# Changing side chains on a minibinder for an ImmA/IrrE peptidase

The target, an ImmA/IrrE family metallo-endopeptidase from Lactobacillales: MKKITDKRKSELIAEVERVADNFRRDHINISSAPIPNSFKTAEELGFFVVSATAPDELSGFTTTIGDKSMIVVNSRHPLGRQNYSIWHEVYHWYSKDGIDISMLGDYEYSETEFKAEVFASEILLEKNALQRELKKMNYGSVTDNNIRYLKKEDIVKLQNIFKVSYKAVLTRIIALSGHRELRNRYGIASNQEKIIEFNKKCGYKGELEAPSEKPYISDSLFEYLTSNLEKGRISHSNVDRLLNFIEEDIY

The starting design, a 68-residue minibinder: DSEERMEIFQATLDKLVHAIAEVEREYRRARRRGGDDDELERLEERLENLKELIVIFFQVFFGIMAQE

This is the structural model for those sequences.
């Protein structure tokens, strides 16, 4: 499979920037504020959101329950990555591209997956909000030469404001600033324990870099299912399908 | 005990999601090696069945809880 060229990536980013601006204006009603809780925000948009453990390669998928979509994300991924995966799956729903299962690394070879990653970045790390925080930290705009001196501690502060991974903030700033020398800041995030410990040293819990302790099931899903099940009978055929799966030999 | 029920719930959901991931991986391998239309269709059907099973699983689980 052929990787997406840097030139093509730039074209796709420009396209998705417009899509994300429209989505934030029309659906989130927060023009440039950080998203406080991606799970709750997606639930308010009408999705059911669930987390489950999965092989590391699975980022997320969607399926339909009644007339609504359920988003499933991988709880083994760091929480900051799970937040990205939610908006990644929202993009597939919004763009109606027919993609319903996403794997890590797909964004290198699939334009549709790359656009979904860019969308998540535009929603979570909104450009104007990010630049305001950088100004508060005395870096000026994202294109200022002072951004070359961006400290790792300030990257951690930004990740906790925007509820994303350290790598996601750094990648966003490199893309917006064009200062490739910032890539030398990635090393502290190459080891999960190291970036968690660094978060704690900076005064944060580090949960954005860690897997979830407990699974998440949106309250609206529980309410939906109990309301609809009281009105109908569970099919014997469907119960048999589930029981057959549960009893299935893995060998 | 509600904690025990949640553990059983989580384990079953995790099994379903792991199965989805495994079948999707198999589908991608088959596509890369030029698998025929019947093989690809079988794997696509298996994926759709597993996603339906997740819905059935939620229906069964919450049906049991609603009766308590």
């Amino acid at each position: 499979m052929k990787k997406i060229t840097d030139k093509r990536k730039s074209e796709l980013i420009a396209e998705v920037e417009r899509v994300a601006d429209n989505f934030r204006r029309d659906h989130i009603n927060i023009s440039s504020a950080p998203i406080p809780n991606s799970f709750k925000t997606a639930e308010e948009l009408g999705f059911f959101v669930v987390s489950a453990t999965a092989p590391d390669e699975l980022s997320g998928f969607t399926t339909t329950i009644g007339d609504k979509s359920m988003i499933v994300v991988n709880s083994r991924h760091p929480l900051g990555r799970q937040n990205y995966s939610i908006w990644h799956e929202v993009y597939h729903w919004y763009s109606k591209d027919g993609i319903d299962i996403s794997m890590l690394g797909d964004y290198e070879y699939s334009e549709t997956e790359f656009k979904a990653e860019v969308f998540a970045s535009e929603i979570l790390l909104e450009k104007n909000a990010l630049q305001r925080e950088l100004k508060k930290m005395n870096y000026g705009s994202v294109t200022d030469n002072n951004i070359r001196y961006l400290k790792k501690e300030d990257i951690v502060k930004l990740q906790n404001i925007f509820k994303v991974s350290y790598k996601a903030v750094l990648t966003r700033i490199i893309a917006l600033s064009g200062h490739r020398e910032l890539r030398n800041r990635y090393g502290i995030a190459s080891n999960q324990e190291k970036i968690i410990e660094f978060n704690k040293k900076c005064g944060y819990k580090g949960e954005l870099e860690a897997p979830s302790e407990k699974p998440y099931i949106s309250d609206s899903l529980f309410e939906y299912l109990t309301s609809n099940l009281e009105k109908g009978r569970i099919s014997h055929s469907n119960v048999d399908r589930l029981l057959n799966f549960i009893e299935e030999d893995i060998y | 005990d509600s904690e025990e029920r949640m553990e059983i719930f989580q384990a079953t959901l995790d099994k379903l999601v792991h199965a989805i991931a495994e079948v999707e991986r198999e589908y991608r391998r088959a596509r890369r090696r030029g698998g025929d239309d019947d093989e690809l269709e079988r794997l696509e059907e298996r994926l759709e069945n597993l996603k339906e099973l997740i819905v059935i699983f939620f229906q069964v689980f919450f049906g049991i809880m609603a009766q308590e």

The binder sets two helices against a largely hydrophobic site. Its first helix runs along the target's strand and loop from A52 to L58, reaching target I101, M103 and D106. Its second covers target V50, I65 and M70 and the helical surface around L221, F222, L225 and L242. Both touch target F61 and F245.

All structures here are generated by a model, and all effects on binding are predicted from them rather than measured. Each round makes one change to the running best.

## Round 1: A21L

Binder A21, in the first helix, lies against target P55 and L58. With A21L, predicted binding weakens. The leucine cannot be placed with confidence, so there are no reliable contacts to explain the loss.

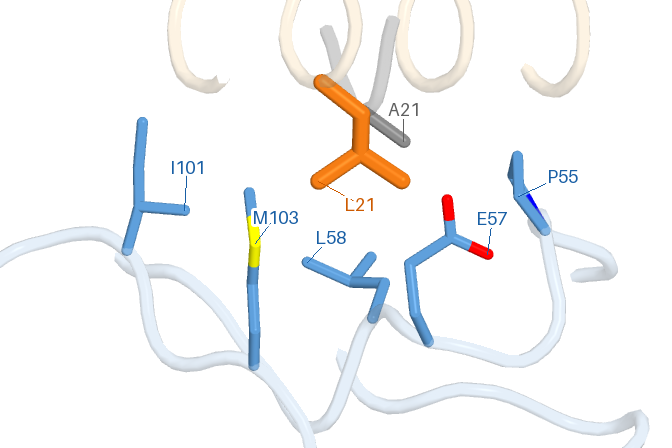
A21L beside target P55, E57, L58, I101 and M103, with the old side chain gray, the new one orange and the target's residues blue. The close-ups each come from a single predicted structure, whose polar contacts are dashed; the discussion ignores those that don't recur across predictions.

## Round 2: R25W

One turn along, binder R25 forms a salt bridge with target E57. Carrying R25W, the modelled complex appears about as stable as the running best. Tryptophan gives up the bridge and only grazes target M103, which suggests that the charge pair contributes little. The change is not kept.

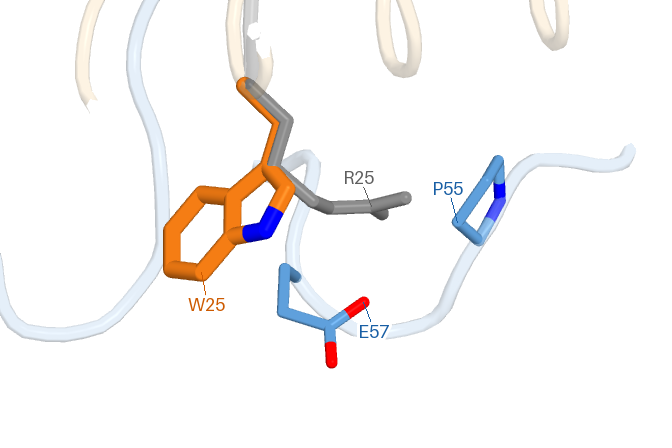
R25W with target P55 and E57.

## Round 3: E24L

Binder E24 rests on target I101 and M103. Predicted binding goes down with E24L. Leucine touches the same two residues, so a greasier side chain finds no new partner. Binder R46 also loses its salt bridge to target E248, though the contacts give no clear cause for the decline.

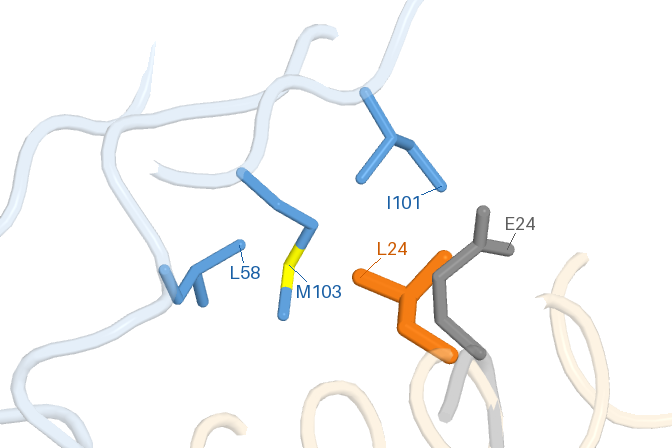
E24L among target L58, I101 and M103.

## Round 4: A21Y

We return to binder A21 and its contacts with target P55 and L58. Our model estimates that A21Y greatly boosts binding. Tyrosine keeps both contacts, extends to target E57 and M103, and hydrogen-bonds to E57. Since leucine fared worse, bulk alone is unlikely to be the reason. A flat ring with a polar tip probably suits this partly hydrophobic, partly acidic patch.

The gain comes despite the loss of the binder's D14 hydrogen bond to the target T53 side chain, its R46 salt bridge and its Q59 contact with target L229. The A21Y design becomes the running best.

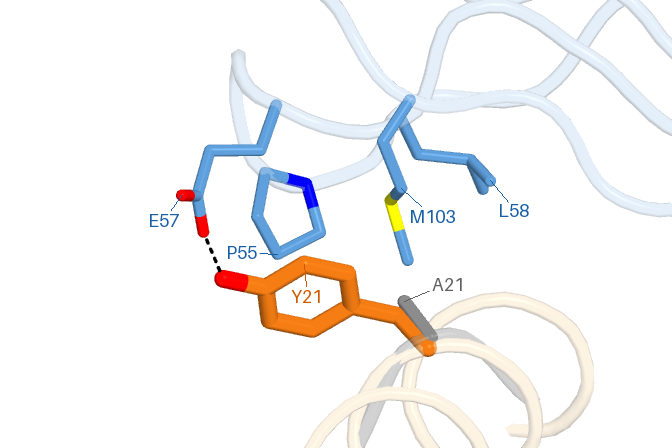
A21Y with target P55, E57, L58 and M103.

## Round 5: H18Y

In the running best, binder H18 sits against target P55. The predicted grip of the H18Y variant neither tightens nor loosens appreciably. One ring replaces another on the same proline, apparently adding nothing, and histidine stays.

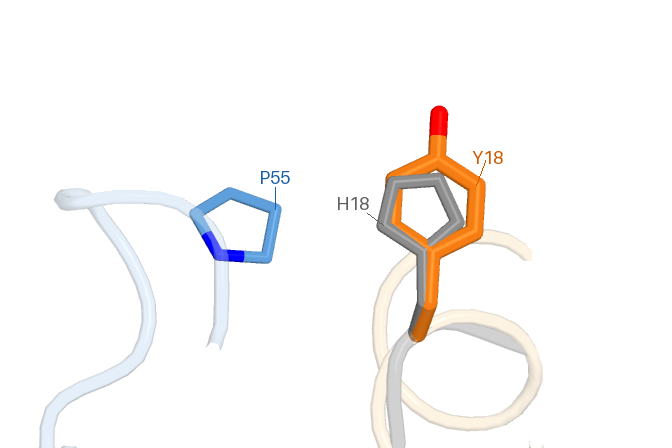
H18Y next to target P55.

## Round 6: F62V

Binder F62, in the second helix, covers target L221, F222 and L225. With F62V, computed binding holds roughly steady. Valine leaves L221 but keeps the other two and picks up target T226 and L229, while the binder's own F61 meets target F222. This repacking may make up for the missing ring. The change is not adopted.

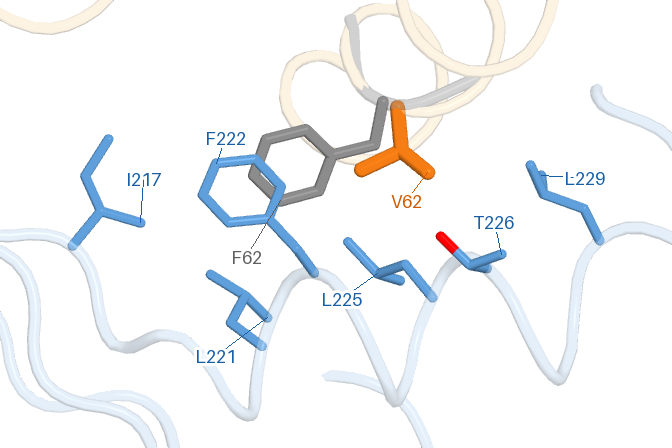
F62V with target I217, L221, F222, L225, T226 and L229.

## Round 7: E24W

Binder E24 still lies on target I101 and M103. Carrying E24W, the modelled complex appears far less stable than the running best. Tryptophan touches the same pair, while binder R28 loses its contact with M103. Both hydrophobic replacements have now fared worse, so glutamate's charge may matter, perhaps by steadying R28 one turn away.

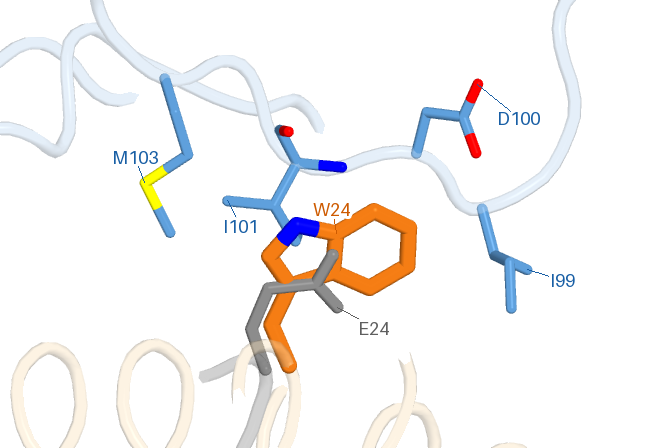
E24W beside target I99, D100, I101 and M103.

## Round 8: L47W

From the second helix, binder L47 leans on target I101. Predicted binding goes down sharply with L47W. The model gives no trustworthy placement for this variant, so crowding by the large ring is only a guess.

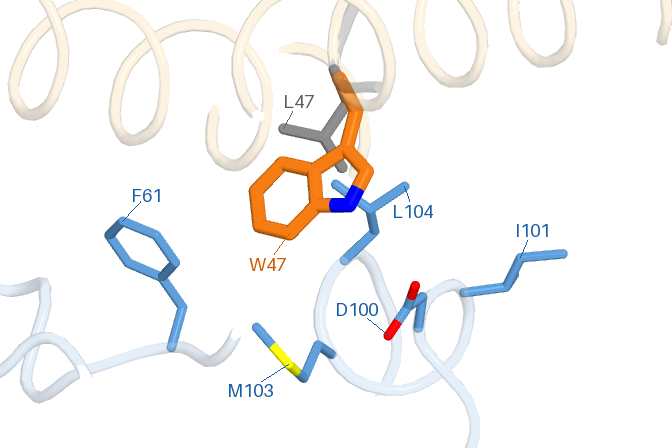
L47W with target F61, D100, I101, M103 and L104.

## Round 9: H18S

Binder H18 again starts out against target P55. Our model estimates that H18S leaves binding essentially unchanged. Serine merely brushes target T53, A54 and P55. As tyrosine and serine both do about as well as histidine, this side chain probably bears little load. The running best stands.

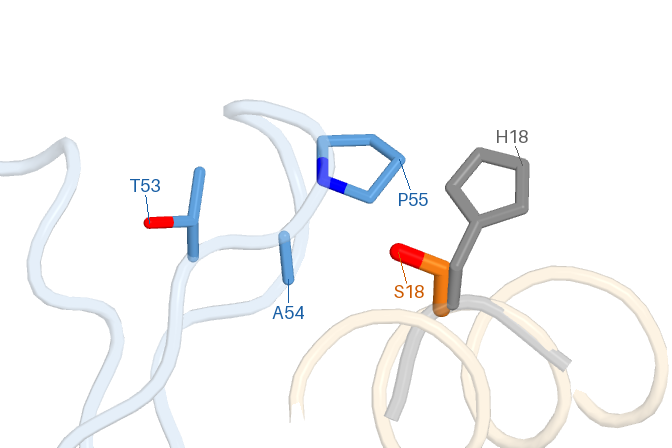
H18S alongside target T53, A54 and P55.

## Round 10: L13N

Binder L13, in the first helix, packs against A52 on the target's strand. The predicted grip of the L13N variant loosens greatly. Asparagine trades that packing for a hydrogen bond to the backbone of target T53, and binder D14 loses its own bond to that backbone. Binder F9 and Q10 also leave target I217 and P215, respectively. The new polar contacts seem a poor exchange for the way leucine seats this end of the helix.

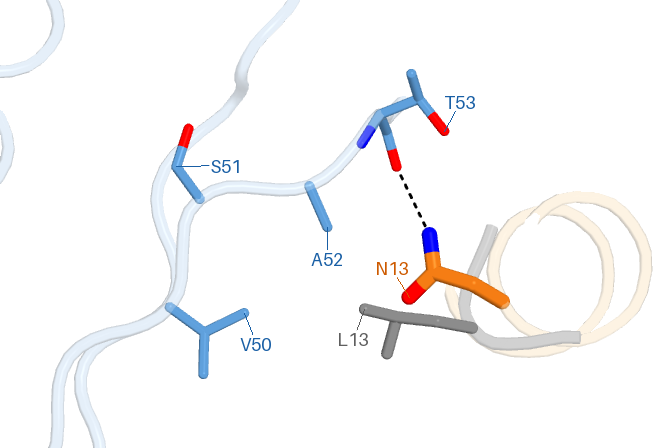
L13N with target V50, S51, A52 and T53.

## Round 11: R28H

Binder R28 lies across target M103 and forms a salt bridge with target D106. With R28H, predicted binding weakens severely. Histidine makes no lasting contact with the target. It is shorter and mostly uncharged, so it probably lacks both the reach to cover the methionine and the charge to pair with the aspartate.

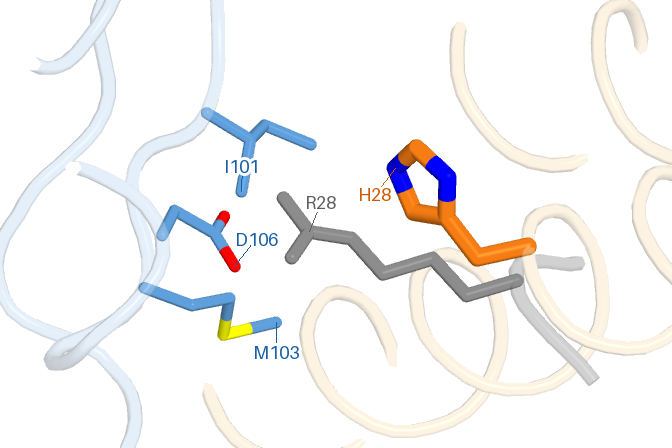
R28H near target I101, M103 and D106.

## Round 12: K15F

Binder K15 rests on target F245. Carrying K15F, the modelled complex appears less stable than the running best. Phenylalanine touches F245 and target D249, but binder T12, A19 and Y21 lose their contacts with target I246, F245 and L58, respectively. The rigid ring may nudge the helix out of place, and it is a poorer neighbour for an aspartate than lysine is.

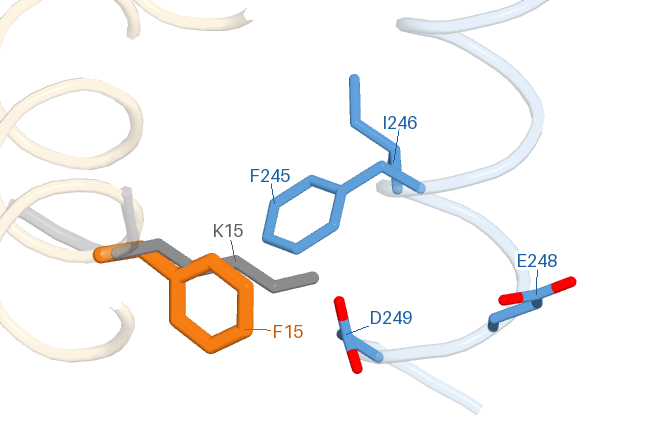
K15F with target F245, I246, E248 and D249.

## Round 13: L13Y

We come back to binder L13, seated on target A52. Predicted binding drops steeply with L13Y. Tyrosine still touches A52, yet the binder loses the same F9, Q10 and D14 contacts as it did with asparagine. A small polar residue and a large aromatic one thus cause similar disruption, suggesting that the site needs both the size and the nonpolar character of leucine.

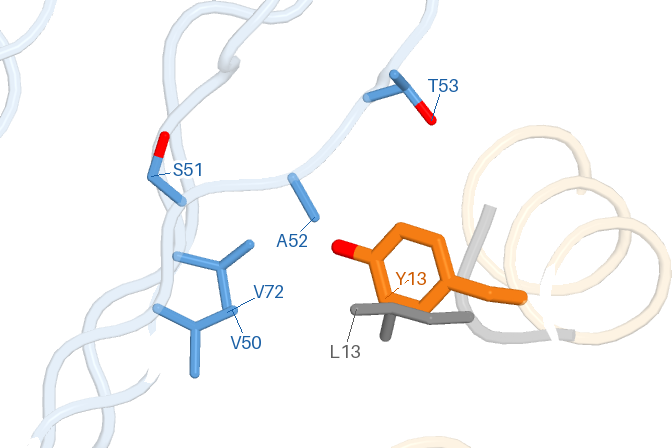
L13Y among target V50, S51, A52, T53 and V72.

## Round 14: R46K

Binder R46, in the second helix, has no persistent target contact in the running best. Our model estimates that R46K makes little difference to binding. Lysine has no steady partner either, and a swap that preserves charge at such a position would be expected to be quiet. Arginine stays.

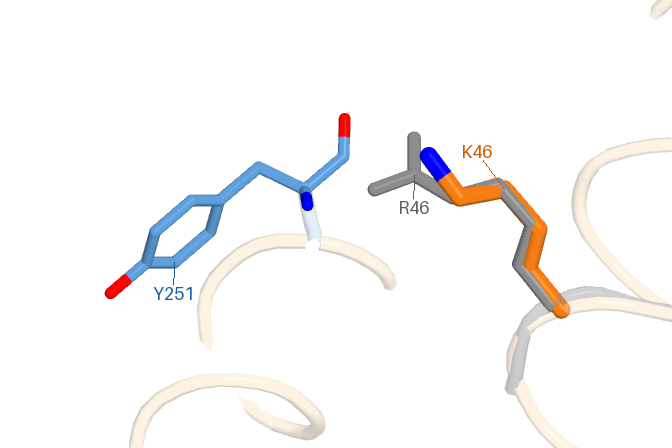
R46K with target Y251.

## Round 15: V17N

Binder V17 packs against target A52 and F61. The predicted grip of the V17N variant loosens drastically. Asparagine leaves both, touching target A54 and hydrogen-bonding to the T53 backbone, while binder D14 again loses its bond there. As at position 13, an amide appears unable to repay the loss of hydrophobic packing.

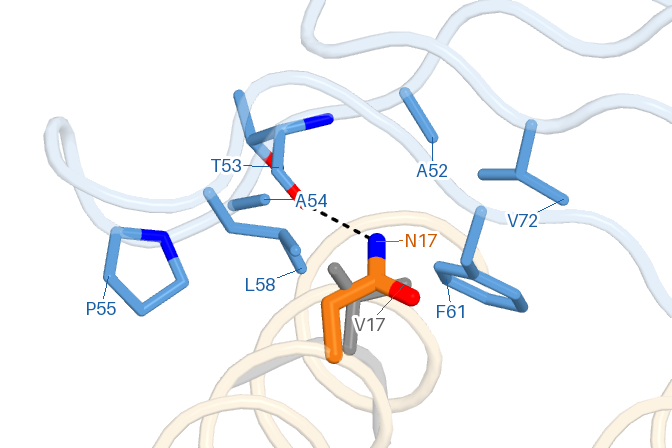
V17N with target A52, T53, A54, P55, L58, F61 and V72.

## Round 16: Q10V

Binder Q10, early in the first helix, touches target P215. With Q10V, computed binding weakens greatly. Valine keeps that contact, but binder D14 comes away from target T53, and binder V17 moves from target A52 to A54. Valine branches close to the backbone and is less comfortable in a helix, so it may disturb how this stretch meets the strand.

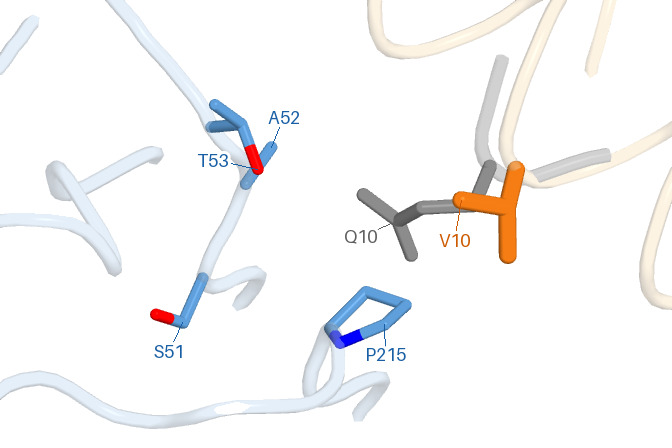
Q10V beside target S51, A52, T53 and P215.

## Round 17: F57N

Binder F57, in the second helix, lies against target L242. Carrying F57N, the modelled complex appears more stable than the running best. Asparagine still touches L242, and the contact with target I101 passes from binder L47 to binder I20. Losing the ring may let the helices settle a little differently, but the contacts do not establish why this helps. The change is kept.

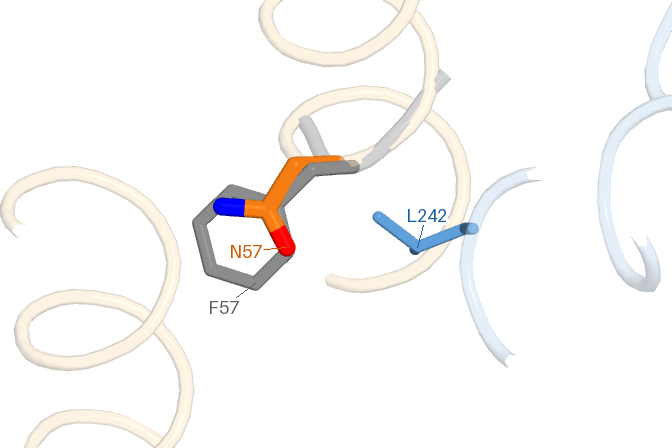
F57N next to target L242.

## The design with A21Y+F57N

The best design overall carries A21Y+F57N. It is predicted to bind far better than the starting design, with a confidently modelled interface.

Its sequence: DSEERMEIFQATLDKLVHAIYEVEREYRRARRRGGDDDELERLEERLENLKELIVINFQVFFGIMAQE

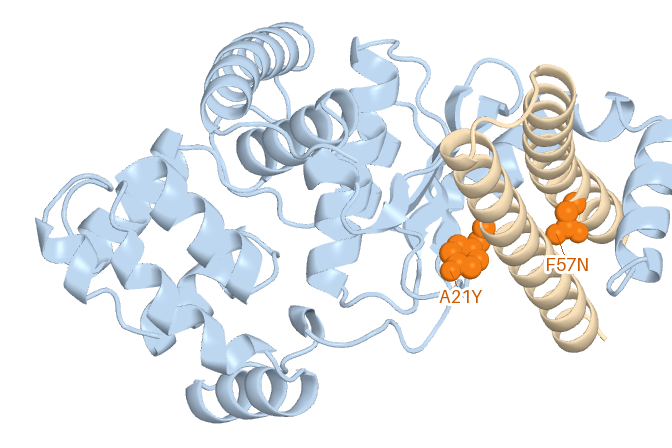
The whole final complex, with the target pale blue, the binder pale orange and the A21Y and F57N side chains as orange spheres.

## What this target wants

The predictions favor a first helix fitted closely to the target's strand, with the binder's compact hydrophobic L13 and V17 on target A52 and glutamine retained at binder position 10. Binder D14's hydrogen bond to the target T53 backbone looks like a sign of that fit, since it disappears with every costly change at those three positions.

Farther along, they favor binder Y21, whose ring packs among target P55, L58 and M103 and whose hydroxyl can bond to E57. They also favor charged residues with nonpolar stems: binder E24 on target I101 and M103, R28 reaching target D106, and K15 on target F245.

On the second helix, asparagine is preferred to phenylalanine at binder position 57. The binder's L50, L53, I54, V55, I56, F58 and V60 make extensive hydrophobic contacts in the model, but their individual importance is untested. Binder positions 18, 25, 46 and 62 tolerate the replacements tried.

The predictions argue against asparagine at binder positions 13 and 17, valine at 10, leucine at 21 or 24, histidine at 28, and aromatic rings at 13, 15, 24 and 47. Neither extra bulk nor a new hydrogen bond is reliably favored when it costs the packing already in place.